The target is D,D-heptose 1,7-bisphosphate phosphatase from Acetobacteraceae.

Target sequence: MLERRPIVPGTPALFLDRDGVVNIDTGYLSDPESVTLRDGAAKMIAAFNAAAWPVVIVSNQSGLGRGYFDLCTMLAVQERIEAMLLQEGAYINAVFLCGADPDDISPLAKWRKPEPGMLTTAGLLYGIDLARSVLVGDKISDMQAAASAGLCRGFLVEDCFTSSIQTIPIHTVNHLSEIFPEFLLS

Starting binder sequence: MKPIIYHLDDMPIIKEIDKDNYELIYKGKKKKIKKEEALKLYRKAKIIILDYKNKEIIFKIPLD

Computed backbone of the complex, before any changes:
């Protein structure tokens, strides 16, 4: 019975890193049975679903480019994550995965965070208002991608240090429950 | 409004229609291909988009 709300052009979106934000990061996660959702992730996503914000995963998956797992394995993990979210009443509107490894100098490098390519492409594809959109990530490269794409704000979760200077506000949170759509509308 | 812009680079795109049927798109031309042909091309795909609005999976493949 849970259905994805239509994406309405001109609305802000919630962009999410996957590993370390939606699910617990185990390093090159390749086993669907090993997926564990991060506490508060499903509630956060469901709140944005209810507010009609598109929720878009943008994830670096360098294990694909490094040959640590294949495409089918990567997609099986993604399917498992989304199945677990759905069991808790949350859904994802779109998923962008970049399998280029960190040493890739091809045109694919433009898609790997901290480059903004996945964010800007999602904006073009769905008519997302990037300037009112936010990104939740656990790495400085996520915040750099958000800033480069001109997002309104970044949320940095469970980090060690951040000394980064970004052109957009970065808000450090201790738990995903601090992130909800009503707060952002003010 | 249209996603055409991200399809316009020189990278070929494979769209999954269902388990057995795929569509190869390159420079504005479309060709239906079987799973076996798609699997040979998948090994090159590094960018994957799950586009639930359009009910498509898009695989971007570098030419070289």
């Amino acid at each position: 019975m849970l259905e994805r709300r239509p994406i309405v052009p001109g609305t802000p979106a919630l962009f999410l890193d996957r590993d370390g934000v939606v699910n617990i990061d185990t390093g090159y996660l390749s086993d669907p049975e090993s997926v564990t959702l991060r506490d508060g992730a499903a509630k956060m996503i469901a709140a944005f679903n209810a507010a009609a914000w598109p929720v878009v995963i943008v994830s670096n998956q360098s294990g694909l480019g490094r040959g640590y797992f294949d495409l089918c394995t990567m997609l099986a993990v993604q399917e498992r994550i989304e199945a677990m979210l759905l069991q808790e009443g949350a859904y994802i509107n779109a998923v962008f995965l970049c399998g280029a490894d960190p040493d890739d100098i091809s045109p694919l490098a433009k898609w790997r965070k901290p480059e903004p390519g996945m964010l800007t492409t999602a904006g073009l594809l769905y008519g997302i208002d990037l300037a009112r959109s936010v990104l939740v990530g656990d790495k400085i490269s996520d915040m750099q991608a958000a800033a480069s794409a001109g997002l309104c704000r970044g949320f940095l979760v469970e980090d060690c240090f951040t000394s980064s200077i970004q052109t957009i506000p970065i808000h450090t949170v201790n738990h995903l429950s601090e992130i909800f759509p009503e707060f952002l509308l003010s | 409004m249209k996603p055409i812009i991200y399809h316009l680079d020189d990278m070929p795109i494979i769209k999954e229609i269902d388990k057995d049927n795929y569509e190869l798109i390159y420079k504005g031309k479309k060709k239906k291909i079987k799973k076996e042909e798609a699997l040979k091309l998948y090994r090159k795909a590094k960018i994957i988009i799950l586009d639930y609005k359009n009910k498509e999976i898009i695989f971007k493949i570098p030419l070289d």

All structures and effects described here are computed predictions, not measurements, and real binding may differ.

The first variant carries p.Asp51Phe in binder strand 4, where the aspartate lies against target Tyr126 and hydrogen-bonds to it. The mutation is expected to reduce affinity. The variant cannot be placed reliably on the target, so its contacts are unknown, but phenylalanine cannot supply that side-chain bond.

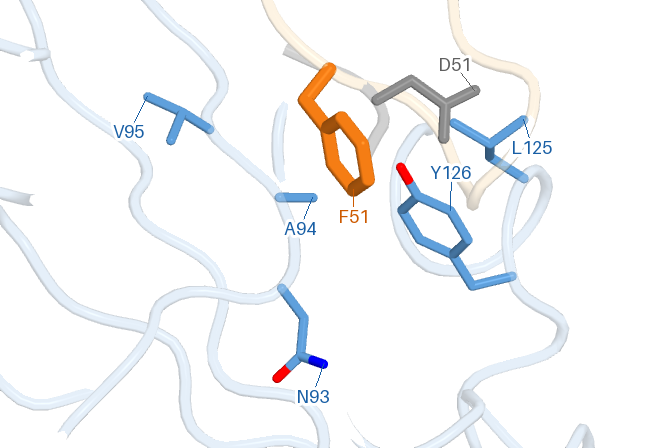
The p.Asp51Phe site with target Val95, Leu125 and Tyr126, showing the old side chain in gray, the new one in orange and target residues in blue. Each close-up shows one of several predicted models, with close polar atoms joined by dashes; the description keeps to bonds found in a majority of the models.

In the adjoining loop, p.Tyr52Gln replaces a tyrosine that contacts target Arg4, Glu82 and Asn93 and hydrogen-bonds to Glu82. Computed binding goes down sharply, and no dependable complex emerges. Glutamine can still donate a hydrogen bond, which suggests that the flat, rigid ring also matters.

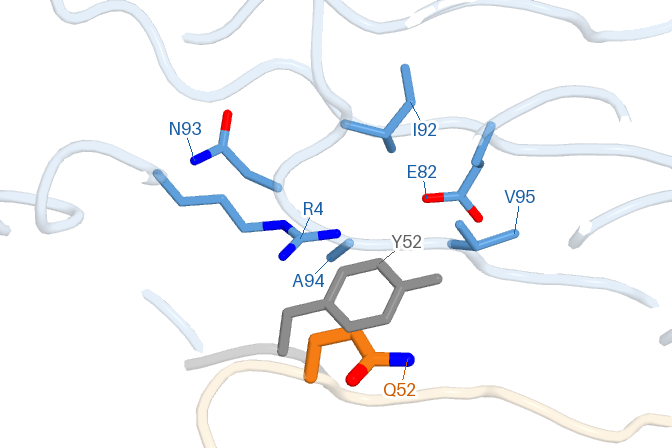
The p.Tyr52Gln site beside target Arg4, Glu82 and Asn93.

The combination p.Ile49Tyr + p.Asp51Ile + p.Asn54Tyr alters the strand 4 isoleucine that rests on target Phe96 and Trp111, the aspartate bonded to target Tyr126, and a loop residue with no consistent contact. This variant is a much poorer predicted binder, with an uncertain placement. Crowding at position 49 or loss of the aspartate's bond could contribute.

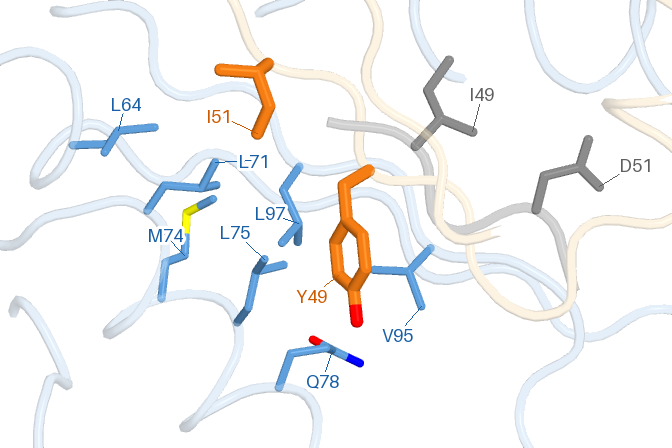
The p.Ile49Tyr and p.Asp51Ile mutations, with target Leu71, Met74, Val95 and Leu97.

With p.Ile49Trp + p.Tyr52Ile, the binder changes both its contact with target Phe96 and Trp111 and the ring beside target Arg4 and Glu82. The pair is predicted to destabilize the complex greatly, leaving its geometry unresolved. Tryptophan may be too large, and isoleucine cannot bond to Glu82, although the two effects are not separable.

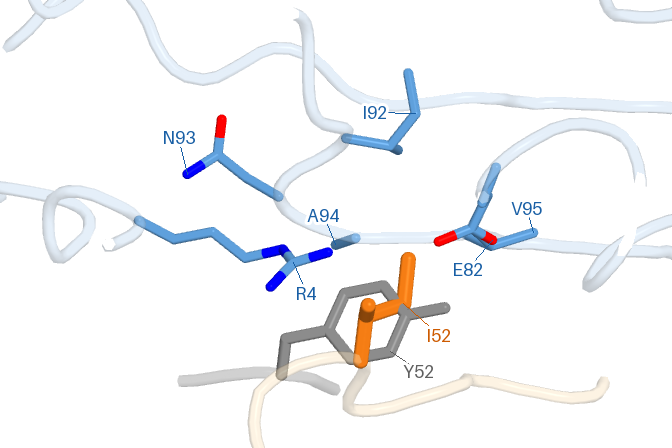
The p.Tyr52Ile site with target Arg4, Glu82 and Asn93.

In p.Lys2Glu + p.Ile49Glu, glutamates replace a loop lysine with no regular partner and the isoleucine facing target Phe96 and Trp111. The variant is predicted to bind far more weakly and yields no trustworthy arrangement. Burying a charge against aromatic side chains is a plausible cause, though position 49 is not tested alone.

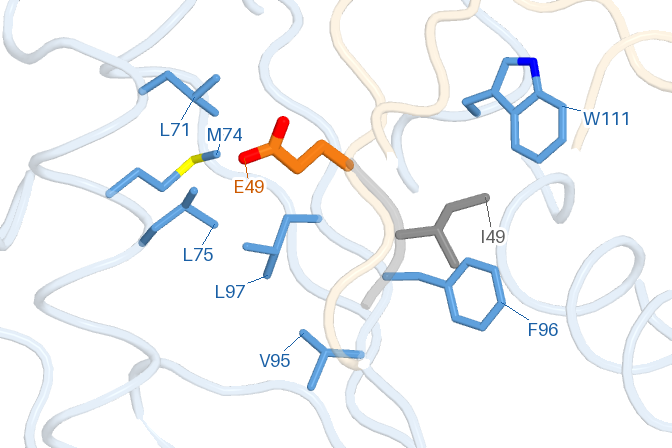
The p.Ile49Glu site near target Phe96, Leu97 and Trp111.

The mutation p.Leu8Glu affects a loop leucine that makes no lasting contact with the target. It is expected to enhance affinity, and this variant becomes the parent sequence. Glu8 only grazes target Thr121 and Leu124, too little to explain the gain.

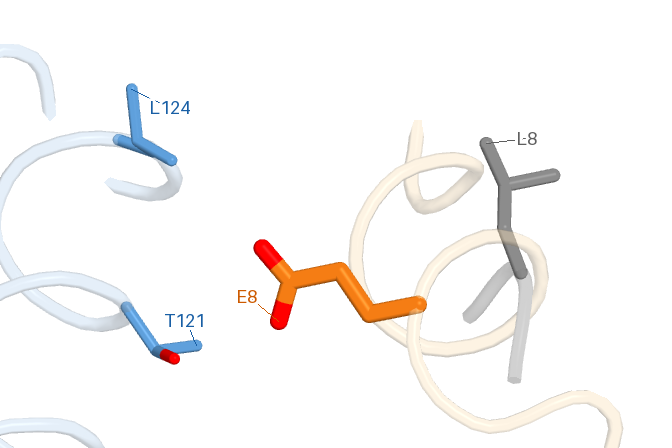
The p.Leu8Glu site with target Thr121 and Leu124.

Two lysines change in p.Lys53Gln + p.Lys60Ile: one in a loop against target Tyr126, the other in strand 5 against target Trp111. Computed binding goes up markedly, and both mutations enter the parent sequence. Gln53 keeps the Tyr126 contact and reaches target Ile7, hydrogen-bonding to its backbone, while Ile60 stays on Trp111. The added bond, a more hydrophobic partner for the tryptophan, or both may be responsible.

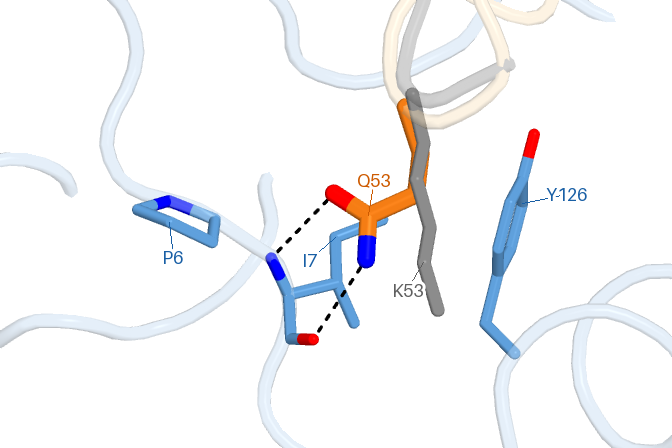
The p.Lys53Gln site with target Pro6, Ile7 and Tyr126.

The variant p.Ile4Val + p.Met11Glu + p.Ala45Arg changes three loop residues. In the parent sequence, Met11 lies on target Pro107 and Leu108, while Ile4 and Ala45 brush target Leu125 and Leu64, respectively. The set is expected to reduce affinity severely. Val4 and Arg45 make only marginal contacts, Glu11 scarcely reaches Leu108, and binder Lys46 loses its packing with target Leu64, Gly65 and Gly99. A charge may suit the nonpolar Leu108 patch poorly, or Arg45 may displace its neighbor.

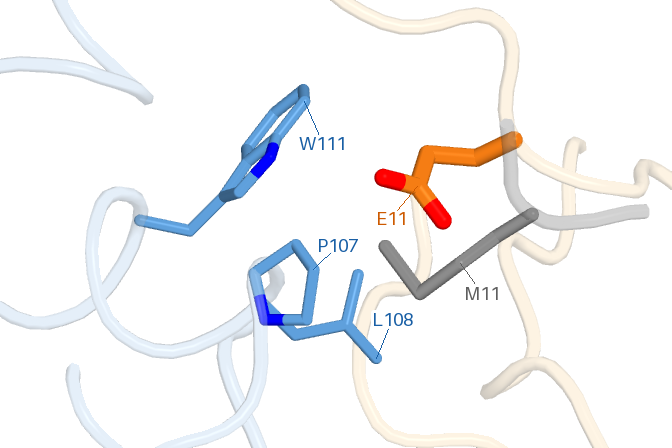
The p.Met11Glu site with target Pro107, Leu108 and Trp111.

Both mutations in p.Lys46Arg + p.Leu50Ile fall in strand 4. Lys46 touches target Leu64, Gly65, Gly99 and Leu108, and Leu50 touches target Val95; their backbones hydrogen-bond to Gly99 and Val95, respectively. Predicted binding is essentially unchanged, and the parent sequence is retained. All these contacts persist, probably because one position stays long and basic and the other aliphatic.

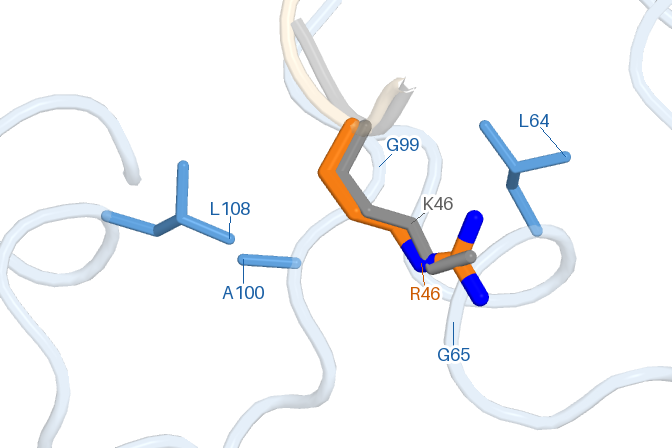
The p.Lys46Arg site with target Leu64, Gly65, Gly99 and Leu108.

In p.Ile4Val + p.Tyr6Thr + p.Asn54Trp, the loop tyrosine being replaced lies against target Lys110, Trp111 and Thr121. Ile4 skims target Leu125, and Asn54 skims both Leu125 and Tyr126. Expected affinity stays about level, so the mutations are not carried forward. Val4 and Thr6 have no steady partners, but Trp54 settles onto Leu125 and Tyr126, and binder Pro3 and His7 pick up target Leu125 and Trp111, respectively. Gains and losses may cancel.

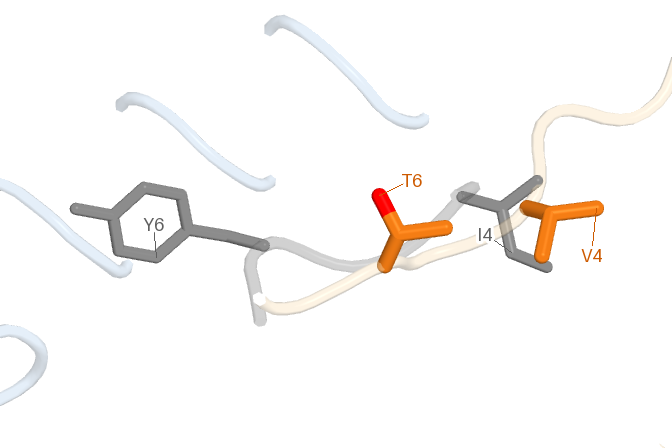
The binder around p.Tyr6Thr and p.Ile4Val, with no target residue close enough to be drawn.

The combination p.Met11Pro + p.Ala45Asn + p.Lys46Glu replaces the methionine on target Pro107 and Leu108, the alanine near target Leu64, and the lysine spanning target Leu64, Gly65, Gly99 and Leu108. The result is a far poorer predicted binder. Asn45 meets target Ala100 and hydrogen-bonds to target Asp104, but Pro11 hardly reaches Leu108, Glu46 keeps only the backbone bond to Gly99, and binder Ile49 leaves target Trp111. Lost packing and a negative charge near Asp104 probably outweigh the new bond.

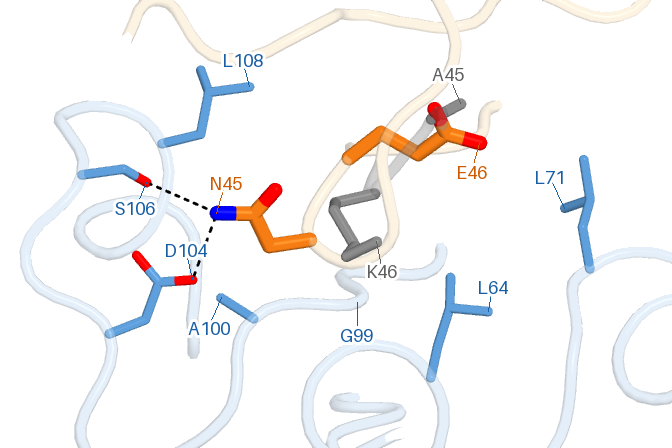
The p.Lys46Glu and p.Ala45Asn sites with target Gly99, Ala100, Asp104 and Leu108.

The variant p.Ile14Ala + p.Ile48Val + p.Tyr52His changes a strand 1 residue without steady contacts, a strand 4 isoleucine against target Leu71 and Met74, and the tyrosine bonded to target Glu82. It is predicted to bind more tightly and becomes the parent sequence. Val48 contacts target Met74 and Leu75 and preserves a backbone bond to target Leu97. His52 keeps the tyrosine's contacts and adds a backbone bond to target Asn93, while Ala14 still has no partner. Elsewhere, binder Met11 and Tyr42 disengage as Pro3, Tyr6 and Leu39 gain target Leu125, Leu108 and Cys72, respectively. The smaller side chains may improve strand pairing, but none can be credited individually.

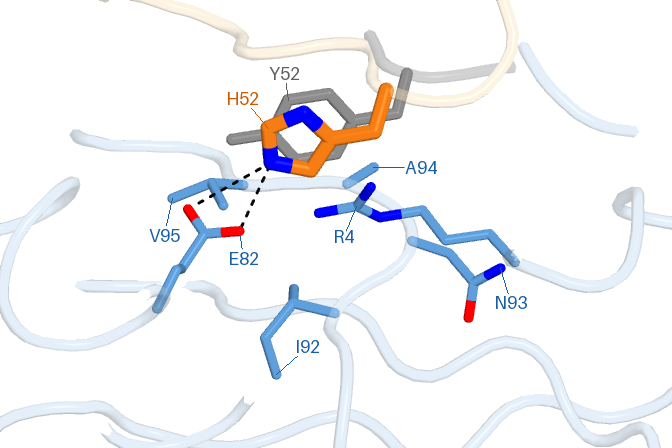
The p.Tyr52His site with target Arg4, Glu82 and Asn93.

The single mutation p.Lys46Ile removes a lysine that now forms a salt bridge with target Asp104, besides touching target Leu108 and bonding to the Gly99 backbone. Computed binding goes down. Ile46 retains the latter two interactions and adds target Ala100, while binder Pro3 shifts from target Leu125 to Thr120. Nonpolar contact apparently does not make up for the lost charge pair.

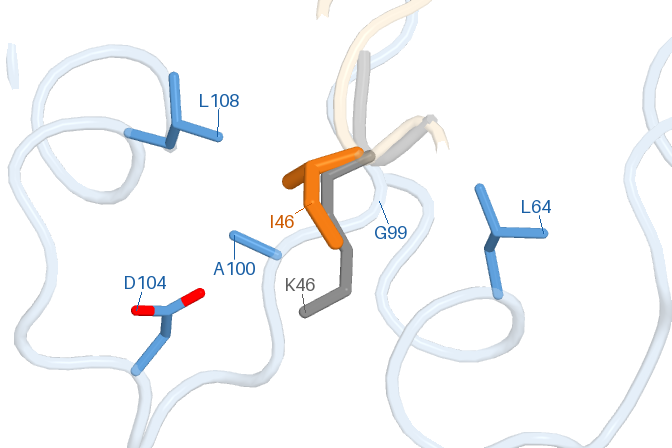
The p.Lys46Ile site with target Gly99, Ala100, Asp104 and Leu108.

In p.Leu50Lys + p.Gln53Glu, charged residues replace the leucine against target Leu75 and Val95 and the glutamine bonded to target Ile7. The pair is predicted to destabilize the complex substantially. Lys50 forms a salt bridge with target Glu82 but leaves Leu75, and Glu53 keeps the Ile7 bond and touches target Pro6. Binder Pro3 and Ile5 lose target Leu125 and Thr121, respectively. The salt bridge may be poor compensation for hydrophobic packing, although Glu53 could share the blame.

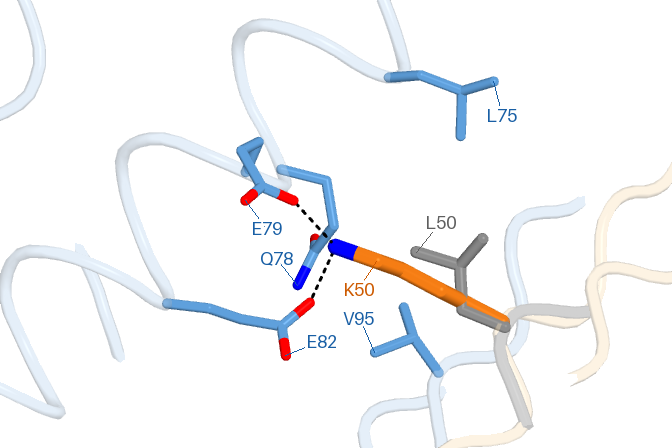
The p.Leu50Lys site with target Leu75, Glu82 and Val95.

The variant p.Pro3Ile + p.Lys46Phe replaces the loop proline on target Leu124 and Leu125 and the lysine paired with target Asp104. It is predicted to bind much more weakly. Ile3 finds no stable partner, and Phe46 keeps target Gly99 and Leu108 without the salt bridge. Binder Tyr42 gains target Leu71 and Cys72, but Ile5, Tyr6 and Leu39 lose contacts. Removing the positive charge and loosening the N-terminal loop may both contribute.

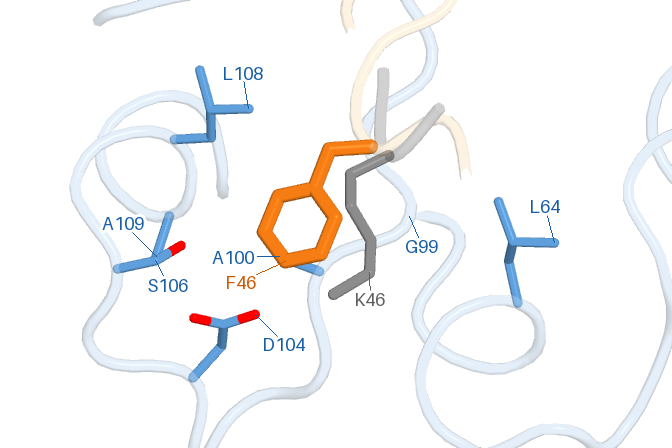
The p.Lys46Phe site with target Gly99, Asp104 and Leu108.

The best design carries p.Leu8Glu + p.Ile14Ala + p.Ile48Val + p.Tyr52His + p.Lys53Gln + p.Lys60Ile. It is a far better predicted binder than the starting design, and its interface is modelled with confidence.

Final binder sequence: MKPIIYHEDDMPIAKEIDKDNYELIYKGKKKKIKKEEALKLYRKAKIVILDHQNKEIIFIIPLD

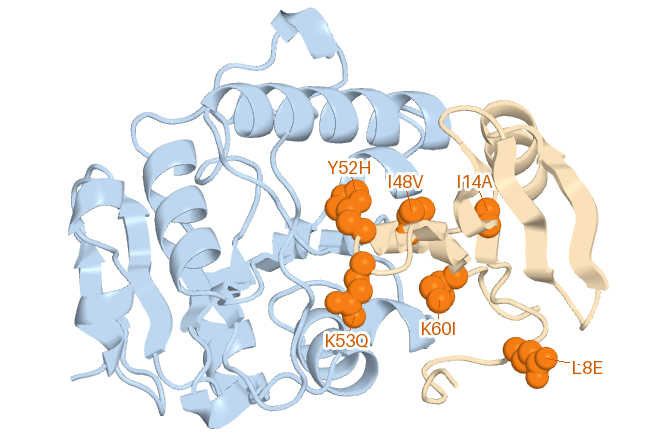
The final complex, with the target in pale blue, the binder in pale orange and the mutated side chains as orange spheres.

The predictions favor a binder strand whose residues 46, 48, 50 and 52 form backbone bonds with target Gly99, Leu97, Val95 and Asn93. Aliphatic side chains suit binder positions 47 to 50, where 47 and 49 face target Trp111, and 48 and 50 face target Leu75. Polar residues flank this core: a long basic side chain at 46 near target Asp104, aspartate at 51 for target Tyr126, a hydrogen-bonding ring at 52 for target Glu82, and glutamine at 53 for the target Ile7 backbone. Glu8 and Ile60 accompany predicted gains, though neither is a main contact in the final complex.

The predictions argue against acidic or nonpolar residues at 46, nonpolar ones at 51, and loss of the ring at 52. They also disfavor bulky aromatic or acidic residues at 49, lysine at 50 and replacement of Pro3, although that evidence comes only from combined mutations.